User: A glutamate sits on a helix of the target, a STAS/SEC14 domain-containing protein from Pontibacter, beside a stretch of hydrophobic side chains. How does this nanobody meet it?

Target: MTKIAELTSATGKTFLTIAYDAANNWIYNNWIGYVSPENVKLGSIAVLEAFQTHQTPYGLNDNQELVGRWDEAVDWIEQVWMPQAAAAGLRCYAHVTNQESFAAASAAEMESRTNGLFQMRIFGDMDSAKTWLKECQKSES

Starting nanobody: QLQLVESGGGLVQAGGSMRLSCAASRNINLTPVGWHRQAPGKQRELVAKIFFESLDYADSVKGRFTISRDNTKNTVYLQMNSLKVEDTAVYYCAAYSIIDEKTYWGQGTQVTVSS

Predicted complex (target, then binder):
Amino acid sequence: MTKIAELTSATGKTFLTIAYDAANNWIYNNWIGYVSPENVKLGSIAVLEAFQTHQTPYGLNDNQELVGRWDEAVDWIEQVWMPQAAAAGLRCYAHVTNQESFAAASAAEMESRTNGLFQMRIFGDMDSAKTWLKECQKSES
Amino acid sequence: QLQLVESGGGLVQAGGSMRLSCAASRNINLTPVGWHRQAPGKQRELVAKIFFESLDYADSVKGRFTISRDNTKNTVYLQMNSLKVEDTAVYYCAAYSIIDEKTYWGQGTQVTVSS
């Protein structure tokens, strides 16, 4: 994968890496550790820039190393970021988490959160997320 | 990568109004965007900035200038009211790219306020 960006917190810790997976034609985001609400917004904007500059409609959002919840940022993500990502051409966005409560969300519930602007799903493992993204690519071809 | 083009400058009488536009080559709706100006013989100074819900203005323009954007057009505006001769400058649009770690600048547009 080709590295696009590495974002660090005020204390110098990397909280997000962004890469382009040319073999699979998707943006790969790796979120690491505790991420403040402000850094969730900054990282999400950087991810949007990556979609725009690489013109791929597919993303893999890895939350396996993420600590804590984004409760304070979720409204901004849904109300502000998601419409901008859809306008940039995002079609399918897979999230990977170790938290089973997130993996139980239905596809219909996830698409309701995006207001049908793009497909979004949460997976408990990387292989399931990658399989779904490949299926999305085939149906969109 | 990011290109910015200013327009809307020109000659205006003191007390008049003018609107500047900054058109971007890609989506800048969530990007930090600012208007700067440089008068002859002076350093470039920040005039107005927009980032998320936050608006910031130089003291010299508060109450007279308004920064805004049109999310559907990749365009940021500077509405300038109650113009003074002291507002005469070249006005520049600037946008920051997080992944490039770089500020992109437009070519500038001249604003001349006559007494």
């Amino acid at each position: 994968m080709t590295k696009i960006a590495e974002l660090t917190s005020a204390t110098g810790k990397t909280f997000l890496t962004i890469a382009y997976d040319a073999a699979n034609n998707w943006i790969y985001n790796n979120w690491i550790g505790y991420v403040s609400p402000e850094n969730v917004k900054l990282g999400s904007i950087a991810v949007l820039e990556a979609f725009q500059t690489h013109q791929t409609p597919y993303g893999l959002n890895d939350n396996q190393e993420l600590v804590g919840r984004w409760d304070e940022a979720v409204d901004w993500i849904e109300q502000v970021w998601m419409p901008q990502a859809a306008a940039a051409g995002l079609r399918c966005y897979a999230h990977v988490t170790n938290q089973e409560s997130f993996a139980a969300a239905s596809a219909a519930e996830m698409e309701s959160r995006t207001n049908g602007l793009f497909q979004m799903r949460i997976f408990g493992d990387m292989d399931s997320a990658k399989t779904w993204l490949k299926e999305c690519q085939k149906s969109e071809s | 990568q990011l290109q910015l083009v200013e327009s809307g400058g020109g000659l205006v009488q003191a007390g008049g109004s003018m609107r500047l536009s900054c058109a971007a080559s890609r989506n800048i709706n969530l990007t930090p965007v600012g208007w700067h100006r440089q008068a002859p013989g002076k350093q470039r100074e920040l005039v107005a900035k927009i980032f998320f819900e936050s608006l910031d203005y130089a003291d010299s323009v508060k109450g007279r200038f308004t920064i805004s954007r049109d999310n559907t057009k990749n365009t940021v505006y500077l509405q300038m009211n109650s113009l003074k001769v002291e507002d005469t400058a070249v006005y520049y649009c600037a946008a920051y790219s997080i992944i490039d770690e770089k500020t992109y600048w437009g070519q500038g547009t001249q604003v001349t306020v006559s007494s």

Advisor: That is target Glu49, which hydrogen bonds to the binder's CDR3 loop, while CDR1 and CDR2 lie against nearby helical surfaces. Numbering runs sequentially along each chain, without an antibody scheme. All structures and binding outcomes here are computed, and none has experimental support. Each step makes one replacement in the parent, the best binder so far.

User: Binder Thr31 in CDR1 only grazes target Glu49. Weaker or stronger: the binder with p.Thr31Lys?

Advisor: Weaker, by prediction. No reliable bound arrangement emerges, so the cause is unclear, but a positive charge near a glutamate does not guarantee a gain.

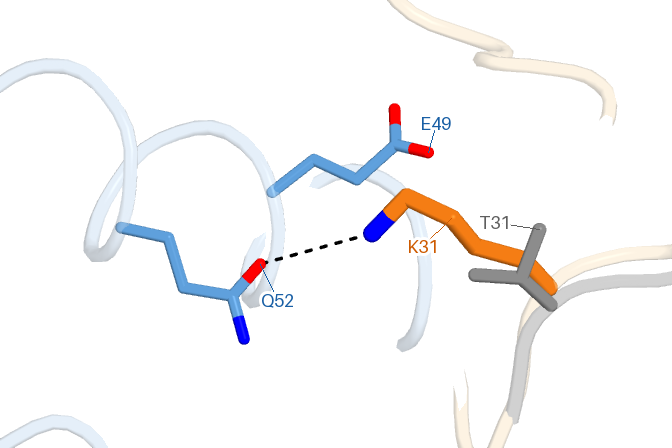
Binder p.Thr31Lys, with the old side chain gray, the new one orange, and target Glu49 and Gln52 blue. Dashes in these pictures mark polar contacts in a single prediction; the description keeps to bonds found in a majority of the models.

User: Binder Phe52 in CDR2 rests against target Lys41, Ile45 and Trp76. What's the verdict on p.Phe52Gln?

Advisor: Indifferent: no real change in predicted binding, so the parent stays. Glutamine hydrogen bonds to target Trp76, while binder Leu30 gains target Leu48 and binder Phe51 loses target Leu42. The gains may offset the lost packing.

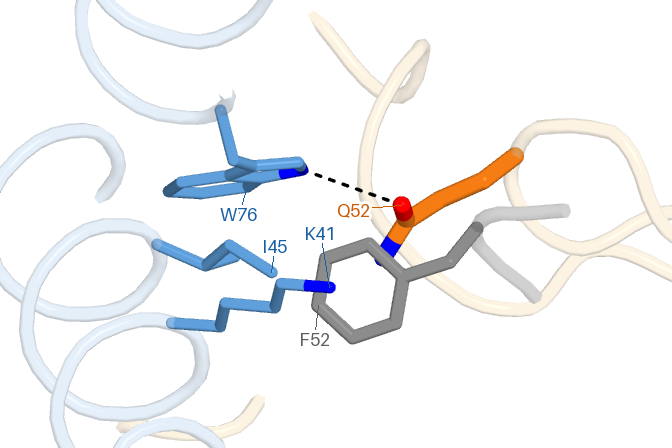
Binder p.Phe52Gln with target Lys41, Ile45 and Trp76.

User: Binder Ser97 in CDR3 hydrogen bonds to target Glu49. Would you expect p.Ser97Asn to help?

Advisor: No, it is predicted to hinder binding severely. The binder cannot be placed with confidence. Asparagine can also donate a hydrogen bond, but its larger amide probably fits poorly where the hydroxyl sits.

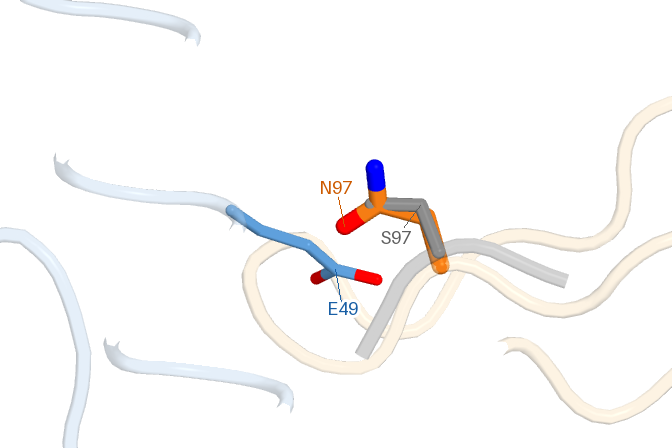
Binder p.Ser97Asn with target Glu49.

User: Binder Ile98 in CDR3 contacts target Leu7, Ile45 and Ala46, and its backbone hydrogen bonds to Glu49. Does p.Ile98Lys retain, exceed or fall short of the parent's binding?

Advisor: It falls short in the prediction, with no dependable model of the complex. Burying a charge among those nonpolar side chains is likely costly.

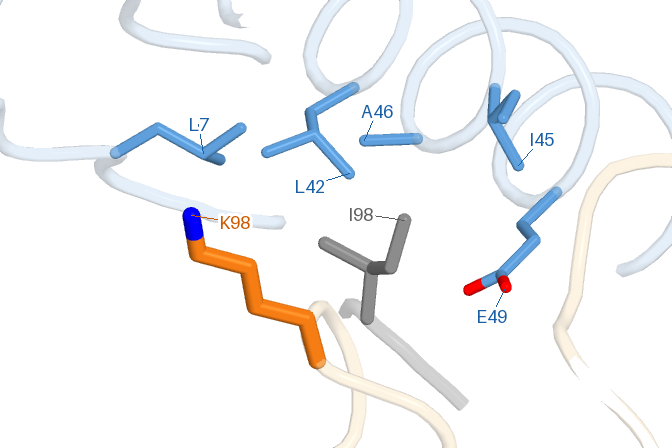
Binder p.Ile98Lys, laid onto the parent's pose, with target Leu7, Ile45, Ala46 and Glu49.

User: Binder Ile99 in CDR3 touches target Ile4, Ala5, Ala46 and Glu49, with a backbone hydrogen bond to that glutamate. Weaker or stronger with p.Ile99Ser?

Advisor: Neither, as modelled, and the parent stays. Serine loses target Ile4 and Ala5 but keeps the rest and adds a side-chain hydrogen bond to Glu49, which may compensate.

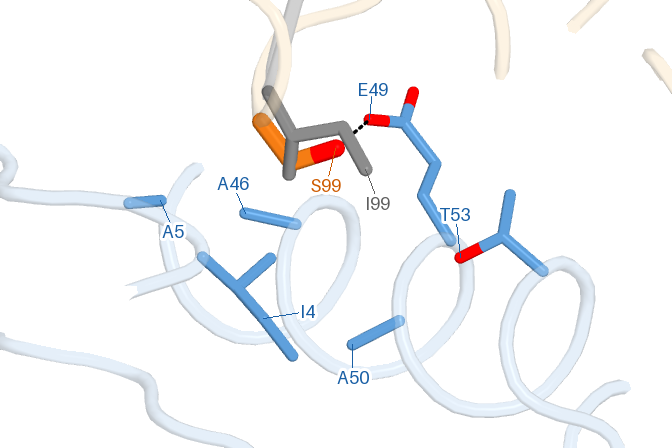
Binder p.Ile99Ser with target Ile4, Ala5, Ala46 and Glu49.

User: What's the verdict on p.Ile99Trp, at that same contact with the target's strand and helix?

Advisor: Unfavorable: much weaker predicted binding. No convincing complex forms in the model, probably because the indole is too bulky for the space.

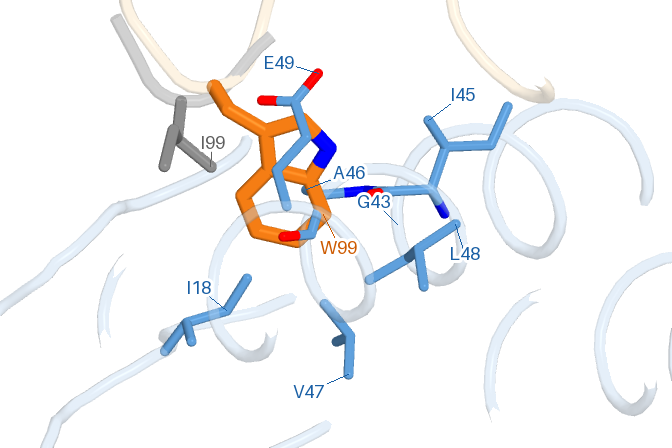
Binder p.Ile99Trp, laid onto the parent's pose, with target Ile18, Ile45, Ala46 and Glu49.

User: Binder Leu30 in CDR1 nestles among target Ile45, Trp76, Val80, Trp81 and Gln84. Should p.Leu30Phe help?

Advisor: No, it is expected to hinder engagement. The binder's placement becomes uncertain. Phenylalanine is hydrophobic too, but its rigid ring may not fit a hollow that suits leucine.

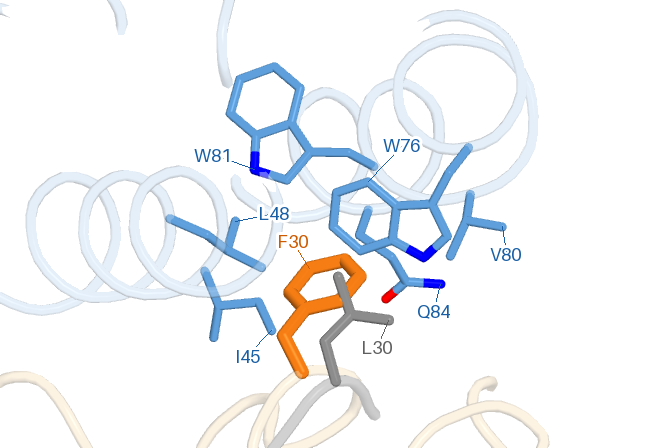
Binder p.Leu30Phe, laid onto the parent's pose, with target Ile45, Trp76, Val80, Trp81 and Gln84.

User: Back at binder Ile98, against target Leu7, Ile45 and Ala46, how does p.Ile98Leu measure up to the parent?

Advisor: Its computed binding falls far short, and no trustworthy pose results. Leucine has the same volume but branches farther from the backbone, suggesting that shape matters here as well as hydrophobicity.

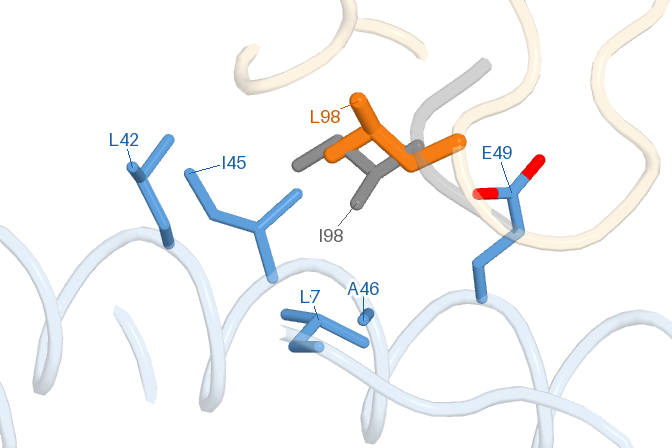
Binder p.Ile98Leu with target Leu7, Ile45, Ala46 and Glu49.

User: Binder Ser97 offers its hydroxyl to target Glu49. Weaker or stronger with p.Ser97Gly?

Advisor: Much weaker, by prediction, with no settled binding mode. Glycine lacks the hydroxyl and may loosen the loop. Together with the asparagine step, this points to a need for a small, precisely placed donor.

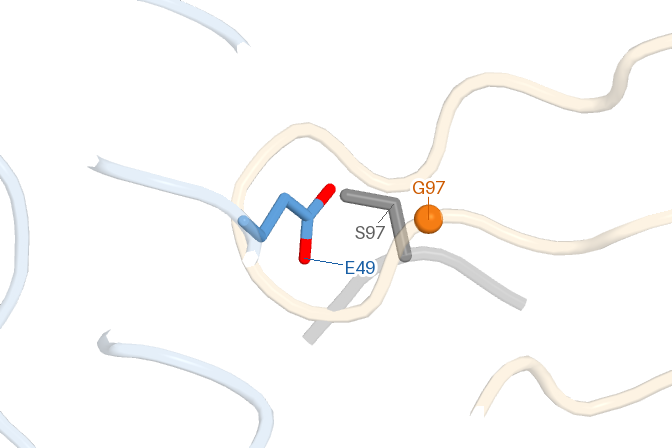
Binder p.Ser97Gly with target Glu49.

User: What's the verdict on p.Ile99Gln, where the binder's isoleucine meets target Ile4, Ala5, Ala46 and Glu49?

Advisor: Indifferent: predicted binding is similar, and isoleucine stays. Glutamine loses target Ala5, keeps the other contacts and hydrogen bonds to the backbone of target Ala50. Binder Leu30 gains target Leu48, while binder Phe52 loses target Lys41. These exchanges seem to balance.

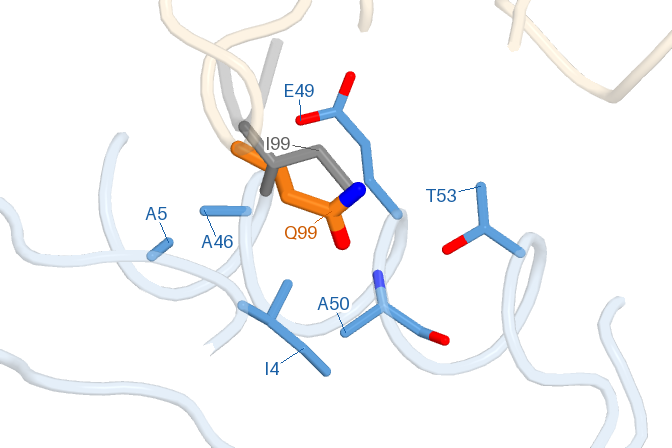
Binder p.Ile99Gln with target Ile4, Ala5, Ala46, Glu49 and Ala50.

User: Binder Phe51 in CDR2 leans on target Leu42. Would you expect p.Phe51Leu to help?

Advisor: Yes, it is predicted to help, and this variant becomes the parent. Leu51 has no consistent target contact. Binder Leu30 gains target Leu48, and binder Phe52 loses target Trp76. The smaller residue may let the loops settle differently, though the contacts do not clearly explain the gain.

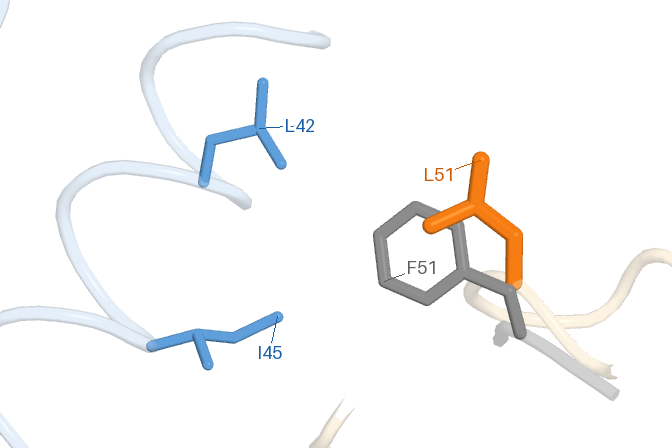
Binder p.Phe51Leu with target Leu42 and Ile45.

User: Binder Ile99 still lies against target Ile4, Ala5, Ala46 and Glu49. Does p.Ile99Arg retain, exceed or fall short of this parent's binding?

Advisor: It falls far short in the prediction, leaving the binder without a credible placement. Arginine could in principle pair with target Glu49, but like tryptophan it is probably too large here.

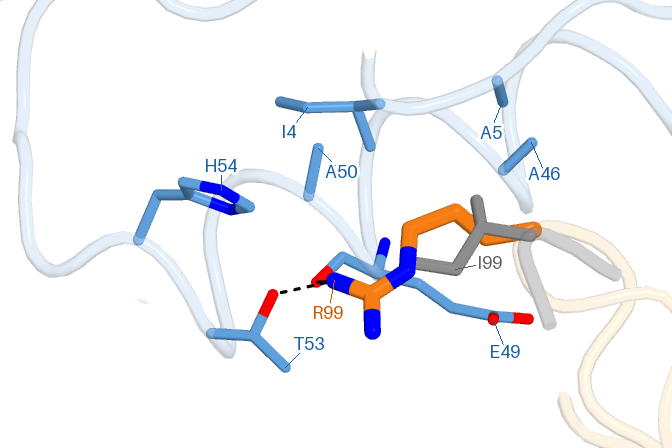
Binder p.Ile99Arg with target Ile4, Ala5, Ala46 and Glu49.

User: Binder Asn29 in CDR1 touches and hydrogen bonds to target Gln84. Weaker or stronger with p.Asn29Asp?

Advisor: Much weaker, as modelled. Aspartate merely brushes target Gln52 and Gln84. Binder Leu30 loses target Trp81, and binder Phe52 loses target Lys41 and Leu42. A carboxylate is costly to strip of water, which may unsettle the wider interface.

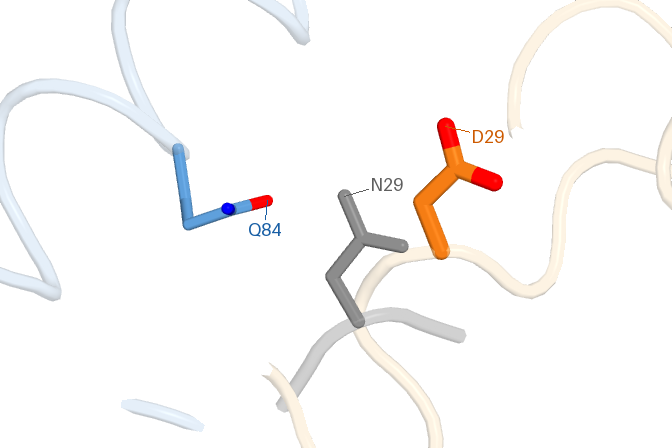
Binder p.Asn29Asp with target Gln84.

User: Binder Leu30 now contacts target Ile45, Leu48, Trp76, Val80, Trp81 and Gln84. What's the verdict on p.Leu30Phe in this parent?

Advisor: Unfavorable: weaker predicted binding. The ring lies against target Leu48, Gln52, Gln84 and Ala88, away from both tryptophans. Binder Phe52 trades target Lys41 and Leu42 for Val80 and Gln84, and binder Asn27 meets target Gln52. The binder appears to slide because the ring does not fit leucine's hollow.

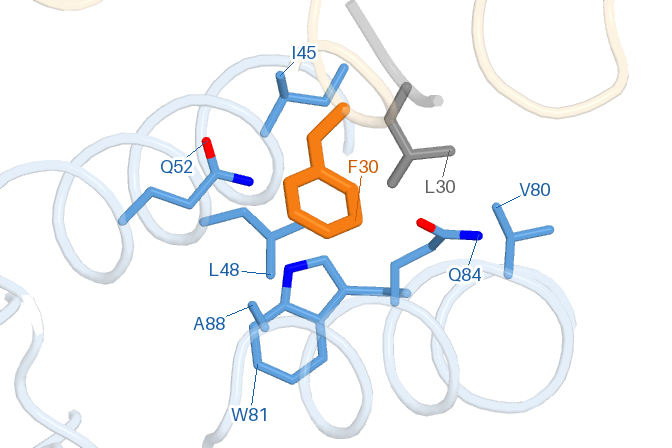
Binder p.Leu30Phe with target Leu48, Gln52, Trp81, Gln84 and Ala88.

User: Binder Glu101 in CDR3 makes no lasting contact with the target. Should p.Glu101Lys help?

Advisor: Yes, binding is predicted to strengthen, and the replacement is carried forward. Lysine hydrogen bonds to the backbone of target Glu6. That bond and the charge reversal near an acidic residue probably outweigh a drawback: binder Asp100 now sits close to the similarly charged target Glu49.

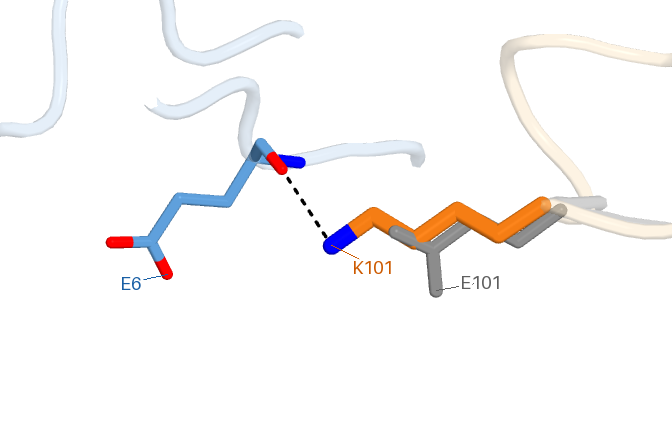
Binder p.Glu101Lys with target Glu6.

User: Binder Phe52 now covers target Glu38, Lys41, Leu42 and Ile45. Does p.Phe52Leu retain, exceed or fall short of the parent's binding?

Advisor: It exceeds it in the prediction and becomes the parent. Leucine touches only target Lys41 and Leu42, so added contact is not the explanation. A smaller hydrophobic group may sit more comfortably against this helix, and the earlier glutamine also suggests that the ring is dispensable.

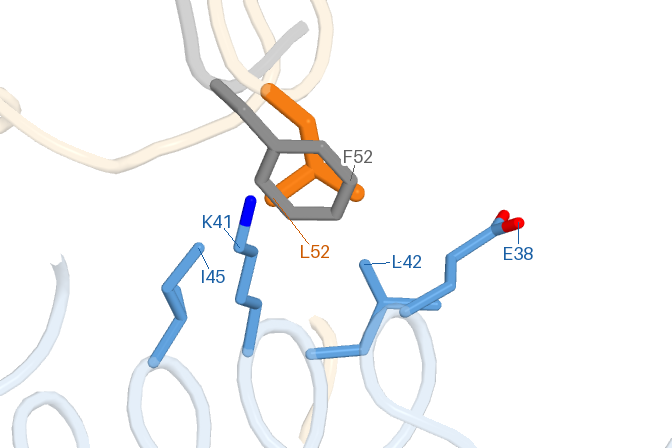
Binder p.Phe52Leu with target Glu38, Lys41, Leu42 and Ile45.

User: Binder Ile98 still contacts target Leu7, Ile45 and Ala46 and bonds to Glu49 through its backbone. Weaker or stronger with p.Ile98Pro?

Advisor: Much weaker, by prediction. Proline keeps only target Ala46, while binder Arg26 comes to rest against target Glu49. Proline has no backbone NH to donate, and losing that bond along with the packing likely explains the drop.

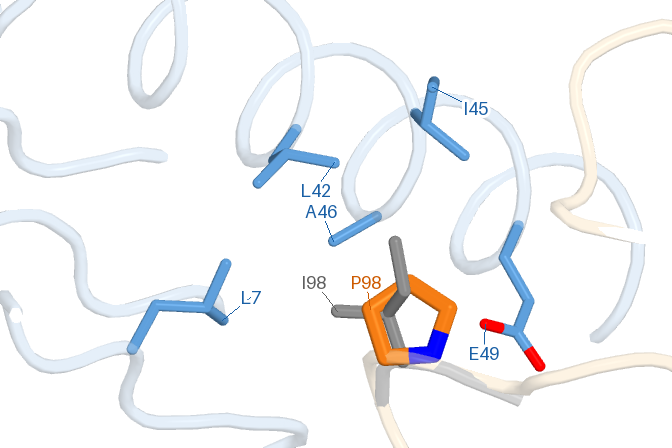
Binder p.Ile98Pro with target Leu7, Ile45, Ala46 and Glu49.

User: Binder Asn29 still touches and hydrogen bonds to target Gln84. What's the verdict on p.Asn29Pro?

Advisor: Indifferent: no real change in computed binding, so asparagine stays. Proline touches target Gln84 without the hydrogen bond, binder Arg26 gains target Thr53, and binder Ile98 gains target Leu42. The bond seems replaceable, which suggests that aspartate's problem is its charge.

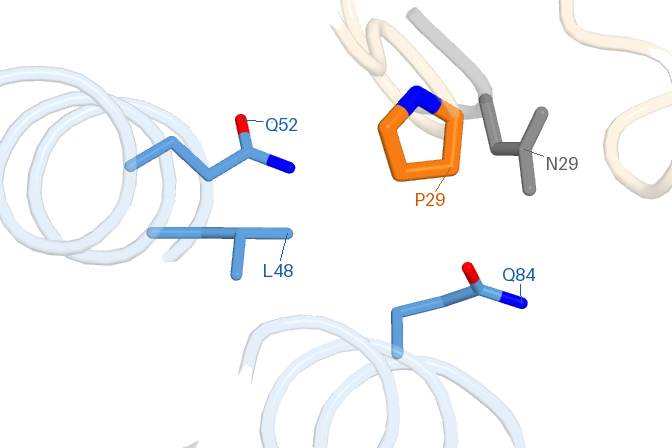
Binder p.Asn29Pro with target Leu48, Gln52 and Gln84.

User: Which design ranks highest overall?

Advisor: The one carrying p.Phe51Leu, p.Phe52Leu and p.Glu101Lys. Its predicted binding is far better than the start's, and its confidently modelled interface includes a salt bridge from binder Arg26 to target Glu49.

Final nanobody: QLQLVESGGGLVQAGGSMRLSCAASRNINLTPVGWHRQAPGKQRELVAKILLESLDYADSVKGRFTISRDNTKNTVYLQMNSLKVEDTAVYYCAAYSIIDKKTYWGQGTQVTVSS

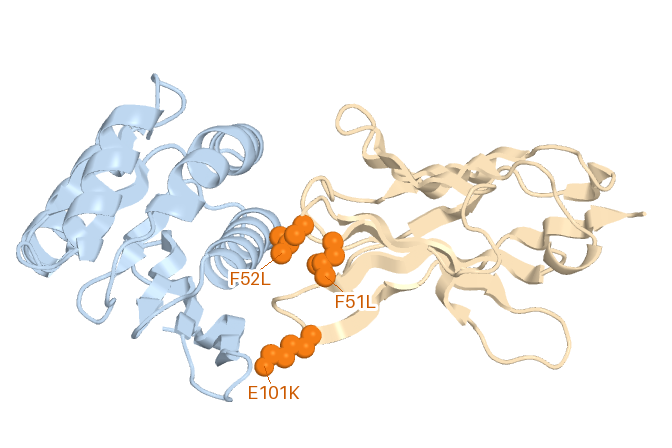
The whole final complex, with the target pale blue, the binder pale orange and the side chains that differ from the start as orange spheres.

User: What does this target want from a binder?

Advisor: The predictions favor hydrogen bonds around target Glu49, from a serine at binder position 97 and the backbone at 98 and 99, flanked by closely fitted hydrophobic side chains. Those are binder Ile98, against target Leu7, Ile45 and Ala46, and binder Leu30, in the hollow by target Trp76 and Trp81.

Elsewhere on the binder, they favor leucine over phenylalanine at 51 and 52, and lysine over glutamate at 101, within reach of the target's strand. Position 99 accepts uncharged residues of small or moderate size, and 29 accepts asparagine or proline against target Gln84.

They disfavor aspartate at binder position 29, phenylalanine at 30, lysine at 31, asparagine or glycine at 97, and tryptophan or arginine at 99. At 98, lysine, proline and even leucine all lower predicted binding.